# Reading a nanobody interface with RimM, mutation by mutation

The target is RimM from Actinomycetes, a bacterial ribosome maturation factor. The site lies toward the end of its chain, where strands, loops and a bit of helix present largely hydrophobic side chains. The binder is a 113-residue nanobody, numbered sequentially rather than by an antibody scheme.

Target sequence: MSQVVARLGKPHGIRGEMTVEVRTDDPDERFTPGATFGTDPDIGTLTLTRARWHRDRLMLTFDEVPDRNRAEEIRNTLITVDVSETDDEDAWYIDDLVGAEVVHSGSVIGTVSAVTPGAAQDLIHVELADSGREVMIPFVEEIVPVVDLDNNRVEIDPPAGLLDM

Starting nanobody: QVQLQESGGGLVQPGGSLRLSCAASGTISDDYFLGWYRQAPGKERELVASIYDGDITMYAESVEGRFTISRDNVKNTLYLQMNSLKPEDTAMYYCRDFFSKSWGQGTQVTVSS

Modelled complex:
Amino acid sequence: MSQVVARLGKPHGIRGEMTVEVRTDDPDERFTPGATFGTDPDIGTLTLTRARWHRDRLMLTFDEVPDRNRAEEIRNTLITVDVSETDDEDAWYIDDLVGAEVVHSGSVIGTVSAVTPGAAQDLIHVELADSGREVMIPFVEEIVPVVDLDNNRVEIDPPAGLLDM
Amino acid sequence: QVQLQESGGGLVQPGGSLRLSCAASGTISDDYFLGWYRQAPGKERELVASIYDGDITMYAESVEGRFTISRDNVKNTLYLQMNSLKPEDTAMYYCRDFFSKSWGQGTQVTVSS
């Protein structure tokens, strides 16, 4: 049995480092140097050499991906692990965000209407309660500093003017 | 630390065009979130355009269809193409890096007969 743990995103720099969409509850445990991953579609096994956080994005480097050209070729590939029949890695935070209350400056201003995951479209769509307009905000720590799924809430700190766009 | 320097402002007649540039230097994130603000005399700064990595762009209603934000990743330069300029567009224009919270020095745009 294999489980998807991330989707490979856009390349970062020239040395083949890639952003990823995390699809596992414990990325620090899964993404340790030396770990190996299957792929879907099958492009072979990837061997992790480095993992680091850049803001709220996880960056991975693999032995088999030495440069940006190779990283571009495999963008959007799912990486997988074999899990025992007794393990079940659940619940991606991104999918769980839809319907959450959006708090800005201490007040609920709307709800998350959609999340557009992926290297090119990592955005939270917020439906504003007072107007019904949808606005897009980047899903990054500087803009979305608090994600509280236990209380079905996110807190946002967007730059001045962004919510009016 | 990101350092930003705007250029390309000037005096232009109504209906004219200008292209503003914002050169970035220092530590550069490949994942970027940048914008253009403007401030008319006696007014608060307002965000007029923003660009997120992957060419996601957003515009204030007052400039949509007339202004285009873009980035040249090779030159590490942010642009604002301003067409069909109106006297109401007269302002000091600033670029900003939202992640580092850095501001540029500003470049003056004046739209007058």
């Amino acid at each position: 049995m294999s489980q998807v743990v991330a989707r490979l995103g856009k390349p970062h720099g020239i040395r083949g480092e890639m952003t990823v969409e995390v699809r596992t509850d414990d990325p620090d445990e899964r993404f340790t140097p030396g770990a190996t991953f299957g792929t879907d579609p099958d492009i072979g096994t990837l061997t992790l050499t480095r993992a680091r956080w850049h803001r709220d994005r996880l960056m991975l480097t693999f032995d088999e991906v030495p440069d940006r050209n190779r990283a571009e070729e495999i963008r959007n590939t799912l990486i997988t692990v074999d899990v025992s029949e007794t393990d079940d890695e659940d619940a991606w935070y991104i999918d769980d965000l839809v319907g959450a209350e959006v708090v800005h400056s201490g007040s609920v201003i709307g709800t998350v209407s959609a999340v557009t995951p992926g290297a090119a479209q990592d955005l939270i769509h917020v439906e504003l309660a007072d107007s019904g307009r949808e606005v897009m905000i980047p899903f990054v720590e500087e803009i979305v500093p608090v994600v509280d799924l236990d209380n079905n809430r996110v807190e946002i700190d967007p730059p001045a003017g962004l919510l009016d766009m | 630390q990101v350092q930003l320097q705007e250029s390309g402002g000037g005096l232009v007649q109504p209906g004219g065009s200008l292209r503003l540039s914002c050169a970035a230097s220092g530590t550069i994130s490949d994942d970027y979130f940048l914008g253009w603000y403007r401030q008319a005399p006696g007014k608060e700064r307002e965000l007029v355009a923003s660009i997120y990595d992957g060419d996601i762009t957003m515009y204030a209603e007052s400039v949509e269809g007339r202004f285009t934000i873009s980035r040249d990743n090779v030159k590490n330069t942010l642009y604002l193409q301003m067409n069909s300029l109106k006297p109401e567009d007269t302002a000091m224009y600033y670029c900003r890096d939202f992640f580092s919270k850095s501001w540029g020095q500003g470049t003056q745009v004046t739209v007058s007969s």

All structures and binding effects here are predicted, and none is an experimental finding.

At the start, the nanobody's F33, in its first binding loop (CDR1), rests against target P138, I143, P159 and L162. From CDR2, Y52, I56 and M58 cover target P138, L123, M136, L162 and M165. From CDR3, F98 meets target P159, and F99 meets target V140 and E142. In the framework, Y37 hydrogen-bonds to the backbone of target A160, and L47 lies against target G161, L162 and M165.

Each step mutates the working design, meaning the best nanobody so far, and is compared with it.

## 1. I56M

I56M, in CDR2, is expected to leave the strength of the complex about unchanged. Isoleucine touches target L123, and the longer, more flexible methionine also reaches P138. The added reach brings no evident benefit, and I56 stays.

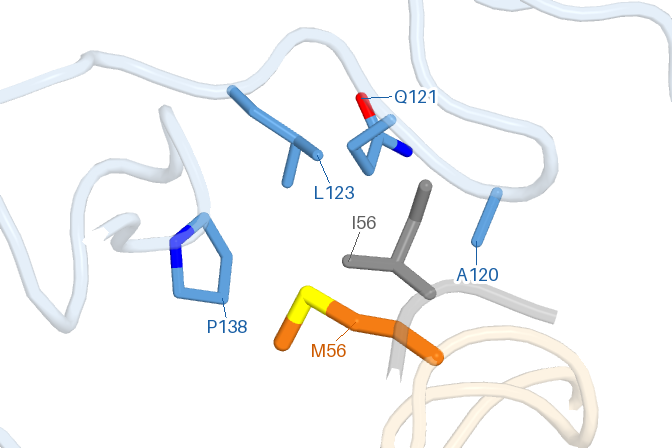
I56M near target L123 and P138, with the old side chain in gray, the new one in orange and target residues in blue. These views use one predicted model apiece and draw its polar contacts as dashes; the text goes by what most predictions agree on, which may be fewer bonds.

## 2. Y52F

With Y52F in CDR2, the nanobody is predicted to grip RimM better. Tyrosine lies against target P138, whereas phenylalanine also engages L123 and M136. Binder D31 gains contact with target A120, and binder I56 with target M136. Removing the polar hydroxyl probably lets the ring settle among these nonpolar side chains. Y52F joins the working design.

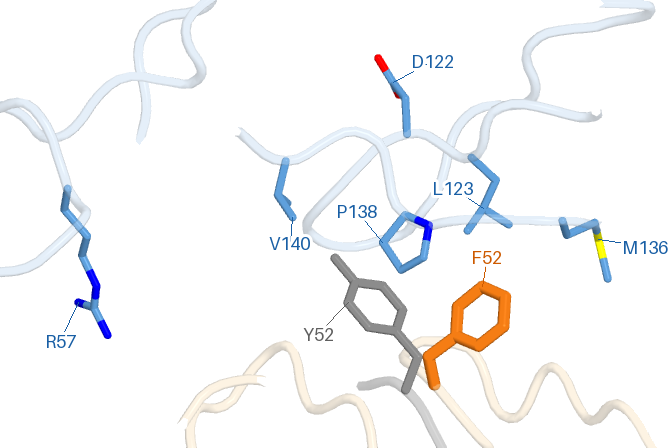
Y52F beside target L123, M136 and P138.

## 3. M58Q

In terms of predicted binding, M58Q in CDR2 is neither a gain nor a loss. Both side chains lie against target M136 and M165, and glutamine adds a hydrogen bond to the M136 backbone. That bond may only repay the cost of taking an amide out of water. M58 stays.

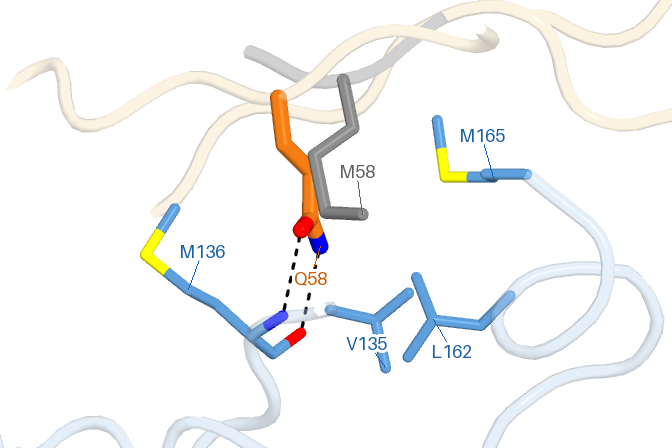
M58Q beside target V135, M136, L162 and M165.

## 4. D31S, I56A, M58Q and F98L

In the variant combining D31S, I56A, M58Q and F98L, predicted recognition of RimM is better. In CDR1, S31 gives up the aspartate's contact with target A120. In CDR2, A56 only grazes target L123, where isoleucine met L123 and M136, while Q58 bonds to the target M136 backbone and adds V135. In CDR3, L98 keeps target P159 and adds E142 and I143.

Elsewhere, binder Y32, F52 and D53 gain target V140, L162 and Q121 respectively, while binder F33 loses target P138, I143 and L162. No single mutation can take the credit, and all four are carried forward.

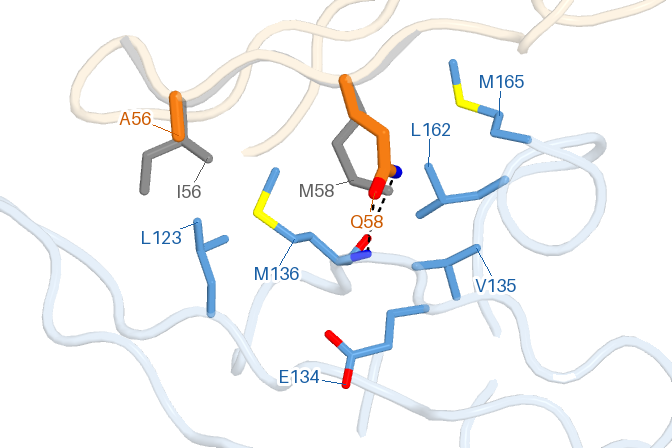
M58Q and I56A near target L123, V135, M136 and M165, with the old binder laid onto the new pose.

## 5. F99G

The F99G variant shows essentially unchanged predicted binding. This CDR3 phenylalanine touches target E142, and glycine makes no lasting contact. Binder Y32 picks up target P138 and I143, while binder D53 trades target Q121 for A119. Either the ring contributes little or these adjustments make up for it. F99 stays.

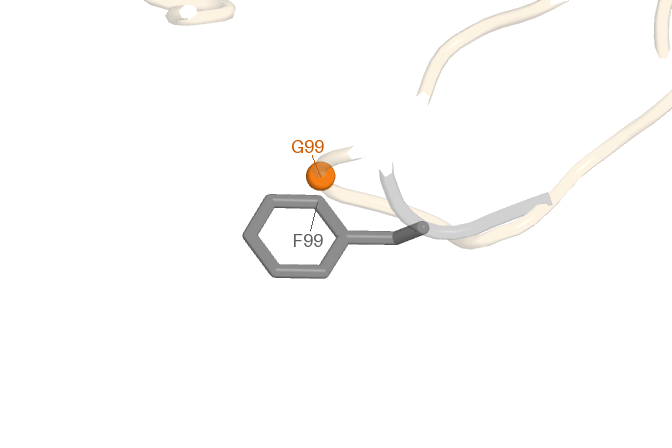
F99G with the old binder laid onto the new pose and no target residue close enough to draw.

## 6. Y59D

Y59D, in CDR2, is expected to make little difference to the complex. Tyrosine and aspartate both merely brush target M165, which suggests a peripheral position. Binder E61 gains contact with target R133 and a backbone hydrogen bond to M165, without an overall benefit. Y59 stays.

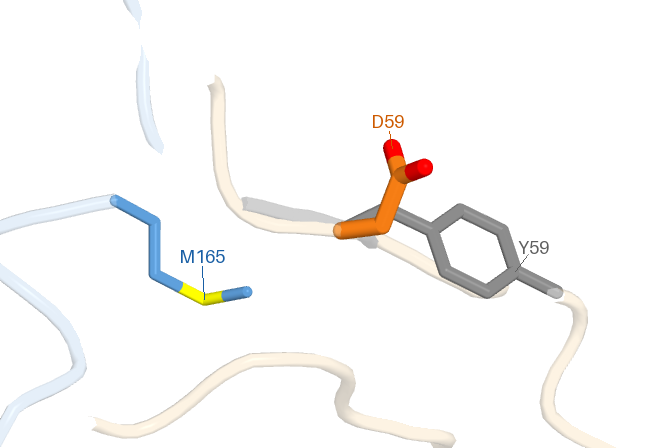
Y59D beside target M165.

## 7. F99L

With F99L in CDR3, the modelled grip on RimM improves. Phenylalanine lies against the charged target E142, whereas leucine meets I143, a more natural partner for a hydrocarbon side chain. The pose also shifts: binder F33 exchanges target P159 for Q121, P138 and V140, binder Y32 loses target V140, and binder F52 loses target L162.

Since glycine here brings no gain, the benefit probably involves leucine's own fit or the accompanying shift, beyond simply removing the ring. F99L is kept.

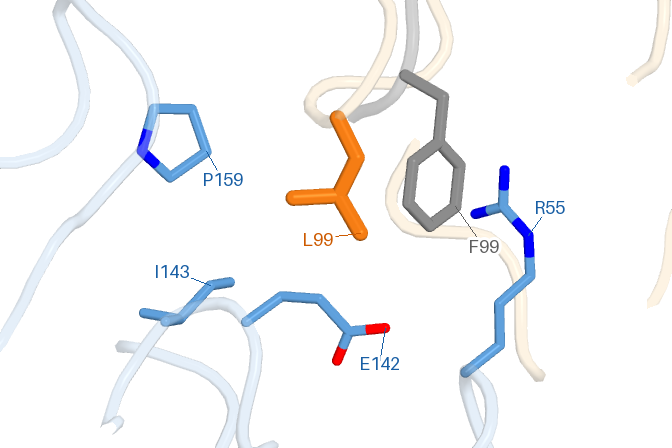
F99L near target E142, I143 and P159.

## 8. Q58M

For predicted binding, Q58M in CDR2 is level with the working design. Methionine gives up the hydrogen bond to the target M136 backbone, keeps contact with M136 and M165, and adds V135 and L162. Binder F33 moves from target Q121 and V140 to P159 and L162, and the salt bridge between binder E61 and target R133 is lost. The changes appear to balance, and Q58 stays.

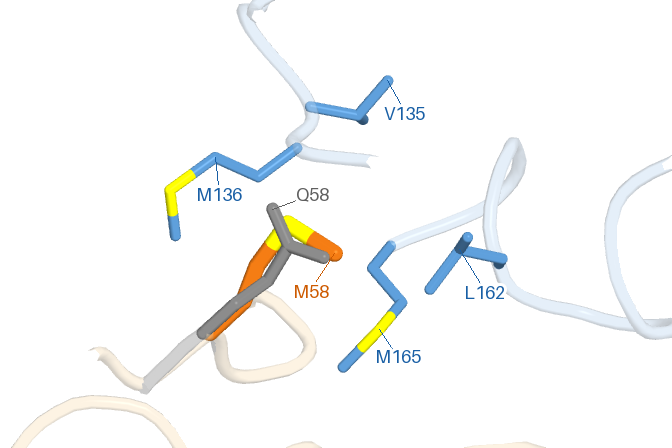
Q58M among target V135, M136, L162 and M165.

## 9. D97G

In the D97G variant, predicted recognition of RimM is far poorer. Neither residue at this CDR3 position holds a steady contact with the target. Binder S50 gains target M165 and binder F33 loses target Q121, but these small changes do not explain the drop. One possibility is that aspartate helps shape the loop and glycine leaves it too flexible. D97 stays.

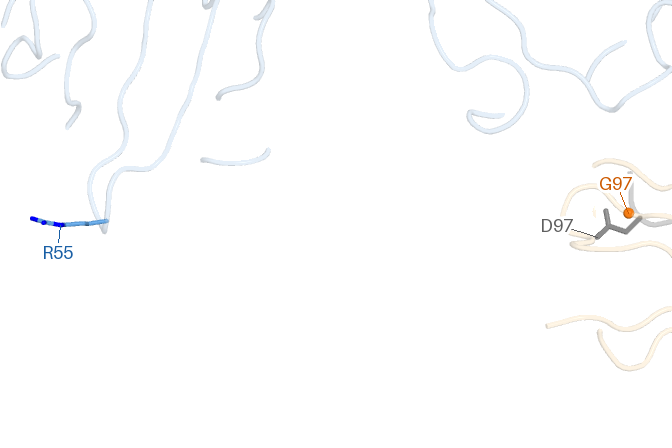
D97G with target R55 nearby.

## 10. S50P, F52W, D53L and L98I

The variant with S50P, F52W, D53L and L98I shows reduced predicted binding. In CDR2, P50 sits against target M165, which serine only skims, and the bulkier W52 keeps target L123 and P138 but trades M136 for L162. D53 hydrogen-bonds to the backbone of target A119, A120 and Q121, whereas L53 touches A120 and bonds only to Q121, through its own backbone. In CDR3, I98 keeps target P159, but neighbouring L99 loses target I143.

The lost polar bonds are a plausible cause, though the mutations cannot be judged separately. None is kept.

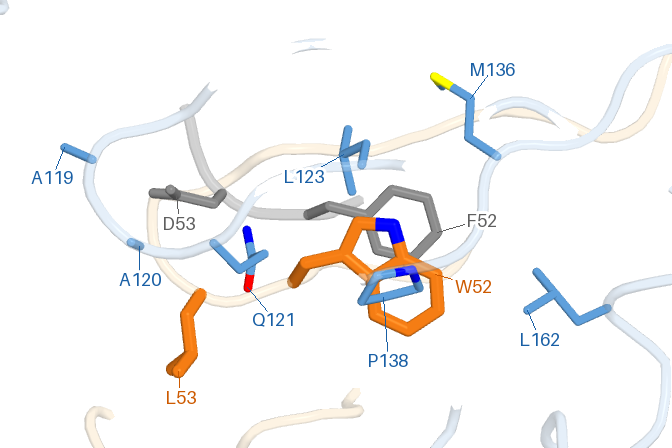
F52W and D53L near target A119, A120, Q121, L123, M136 and P138.

## 11. Y32W

Y32W, in CDR1, is expected to leave the complex about as strong as before. Tyrosine has no steady partner in the working design, while the larger tryptophan reaches target Q121. Binder F33 swaps target Q121 and V140 for P159 and L162, and binder D53 loses its bond to the target A119 backbone. The exchange yields no clear gain, so Y32 stays.

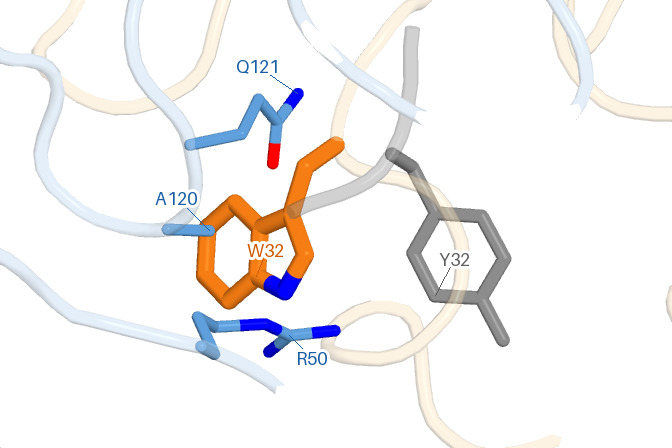
Y32W near target A120 and Q121, with the old binder laid onto the new pose.

## 12. L34F

With L34F in CDR1, the nanobody is predicted to hold RimM more firmly. Neither side chain makes steady contact with the target, so the effect is probably indirect. This position usually faces the nanobody's core, where a larger residue could adjust the loops.

Binder F52 gains target I137. Binder F33 moves from target Q121 and V140 to P159 and L162, and binder D53 loses its bond to target A119. Those F33 and D53 changes also occur in step 11, so they are unlikely to explain the gain alone. L34F is carried forward.

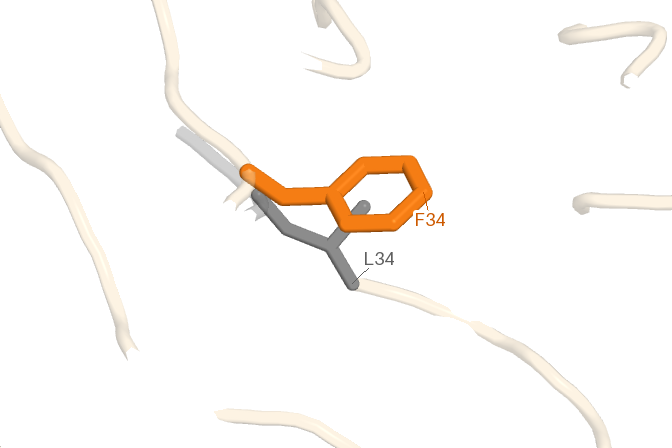
L34F, with no target residue close enough to draw.

## 13. F33S, F52I, T57P and L99F

In terms of predicted binding, combining F33S, F52I, T57P and L99F is a large step backward. The variant has no reliable pose, so its contacts cannot be read. In the working design, F33 covers target P138, I143, P159 and L162, and F52 covers target L123 and M136 through P138. T57, in CDR2, grazes target M136, and L99 meets target I143.

Losing both central rings could remove much of the hydrophobic fit, but the proline or the reversal at 99 may also contribute. The working design stands.

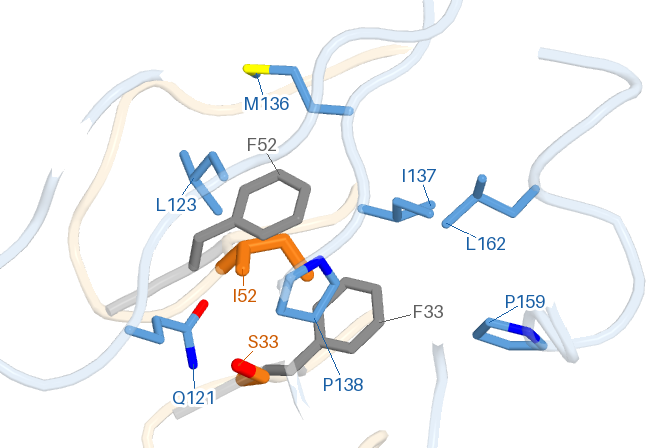
F52I and F33S near target L123, M136, P138, P159 and L162, with the variant laid onto the earlier design's pose.

## 14. Q58M

With Q58M, now alongside F34, predicted recognition of RimM is about the same. Methionine again replaces the hydrogen bond to target M136 with added contact at V135 and L162. This CDR2 position seems equally suited to either long, unbranched side chain. Q58 stays.

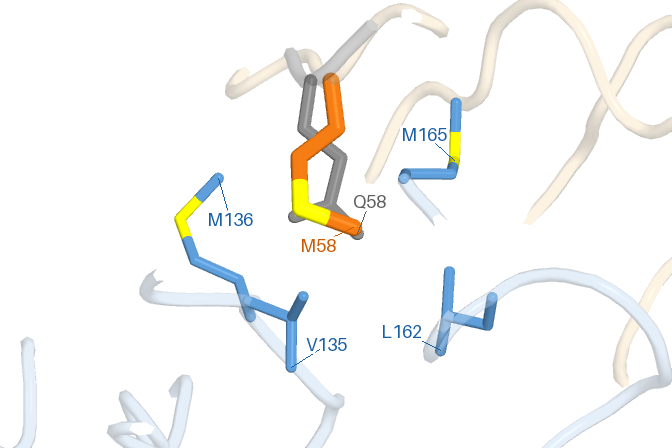
Q58M beside target V135, M136, L162 and M165.

## 15. S50N

The S50N variant shows improved predicted binding. At this CDR2 position, serine lightly touches target M165, and asparagine lightly touches both L162 and M165. The slightly larger side chain may fill space better, but such faint contacts do not establish a reason. S50N enters the working design.

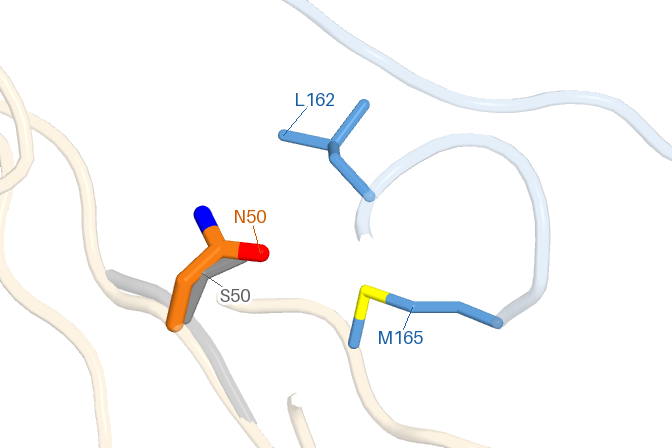
S50N near target L162 and M165.

## 16. N50S, Q58T, R96Y and L98M

Together, N50S, Q58T, R96Y and L98M are expected to weaken the complex greatly. In CDR2, S50 skims the same target residues as asparagine, while the short, branched T58 keeps target M165 but loses both its contact and its hydrogen bond with M136. In CDR3, Y96 loses arginine's light touch on target P159 and A160, and M98 adds target I143 to P159.

Binder F33 loses target P138 and I143, and binder F52 trades target I137 for L162. Binder Y32 gains target V140, and binder D53 bonds to the target A120 backbone. Undoing step 15 and withdrawing from M136 may both matter, but neither is isolated here. All four mutations are dropped.

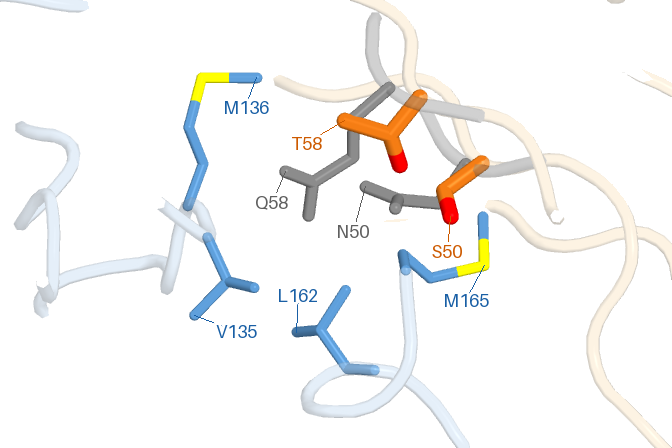
Q58T and N50S near target V135, M136, L162 and M165.

## 17. F52Y

With F52Y in CDR2, the predicted grip on RimM is worse. Tyrosine keeps target L123, M136 and P138 and adds a hydrogen bond to the M136 backbone, but loses I137. As step 2 suggests, a hydroxyl in this nonpolar patch probably costs more than it returns, even with a bonding partner. F52 stays.

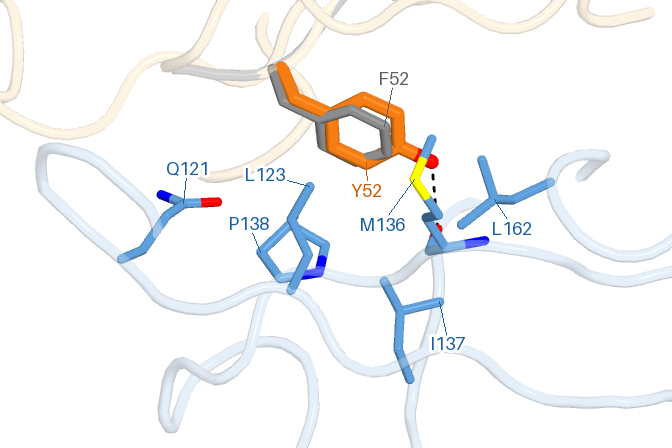
F52Y among target L123, M136, I137 and P138.

## What RimM wants from a binder

The best design is the one reached in step 15, carrying D31S, L34F, S50N, Y52F, I56A, M58Q, F98L and F99L. It is predicted to bind far better than the starting nanobody, with a confidently modelled interface.

Final nanobody: QVQLQESGGGLVQPGGSLRLSCAASGTISDSYFFGWYRQAPGKERELVANIFDGDATQYAESVEGRFTISRDNVKNTLYLQMNSLKPEDTAMYYCRDLLSKSWGQGTQVTVSS

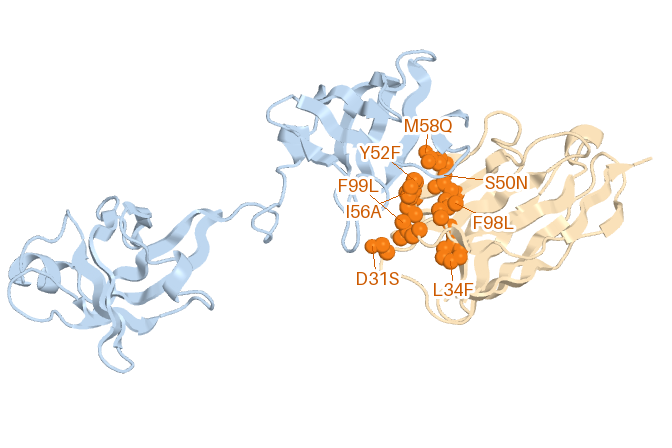
The whole final complex, with RimM in pale blue, the nanobody in pale orange and side chains that differ from the start as orange spheres.

The predictions favor a hydrophobic centre. Binder F33 covers target P138, I143, P159 and L162, while binder F52 covers target L123 and M136 through P138, where phenylalanine outperforms tyrosine in both comparisons. Binder L98 and L99 meet target P159 and I143, although only the leucine at 99 is tested alone. Binder position 58 takes glutamine or methionine against target M136 and M165.

Around this centre, binder D53 lies against target A120 and Q121. In the framework, Y37 bonds to the target A160 backbone, L47 covers target G161, L162 and M165, and E61 forms a salt bridge with target R133. These framework residues are never mutated, so their importance is inferred from contacts alone. The predictions also favor binder F34, N50 and D97, which touch the target little or not at all.

They argue against tyrosine at 52 and glycine at 97. Less certainly, because the mutations come in groups, they disfavor removing the rings at 33 and 52, placing leucine at 53 or shortening 58 to threonine. An added contact or hydrogen bond does not by itself promise better predicted binding on this surface.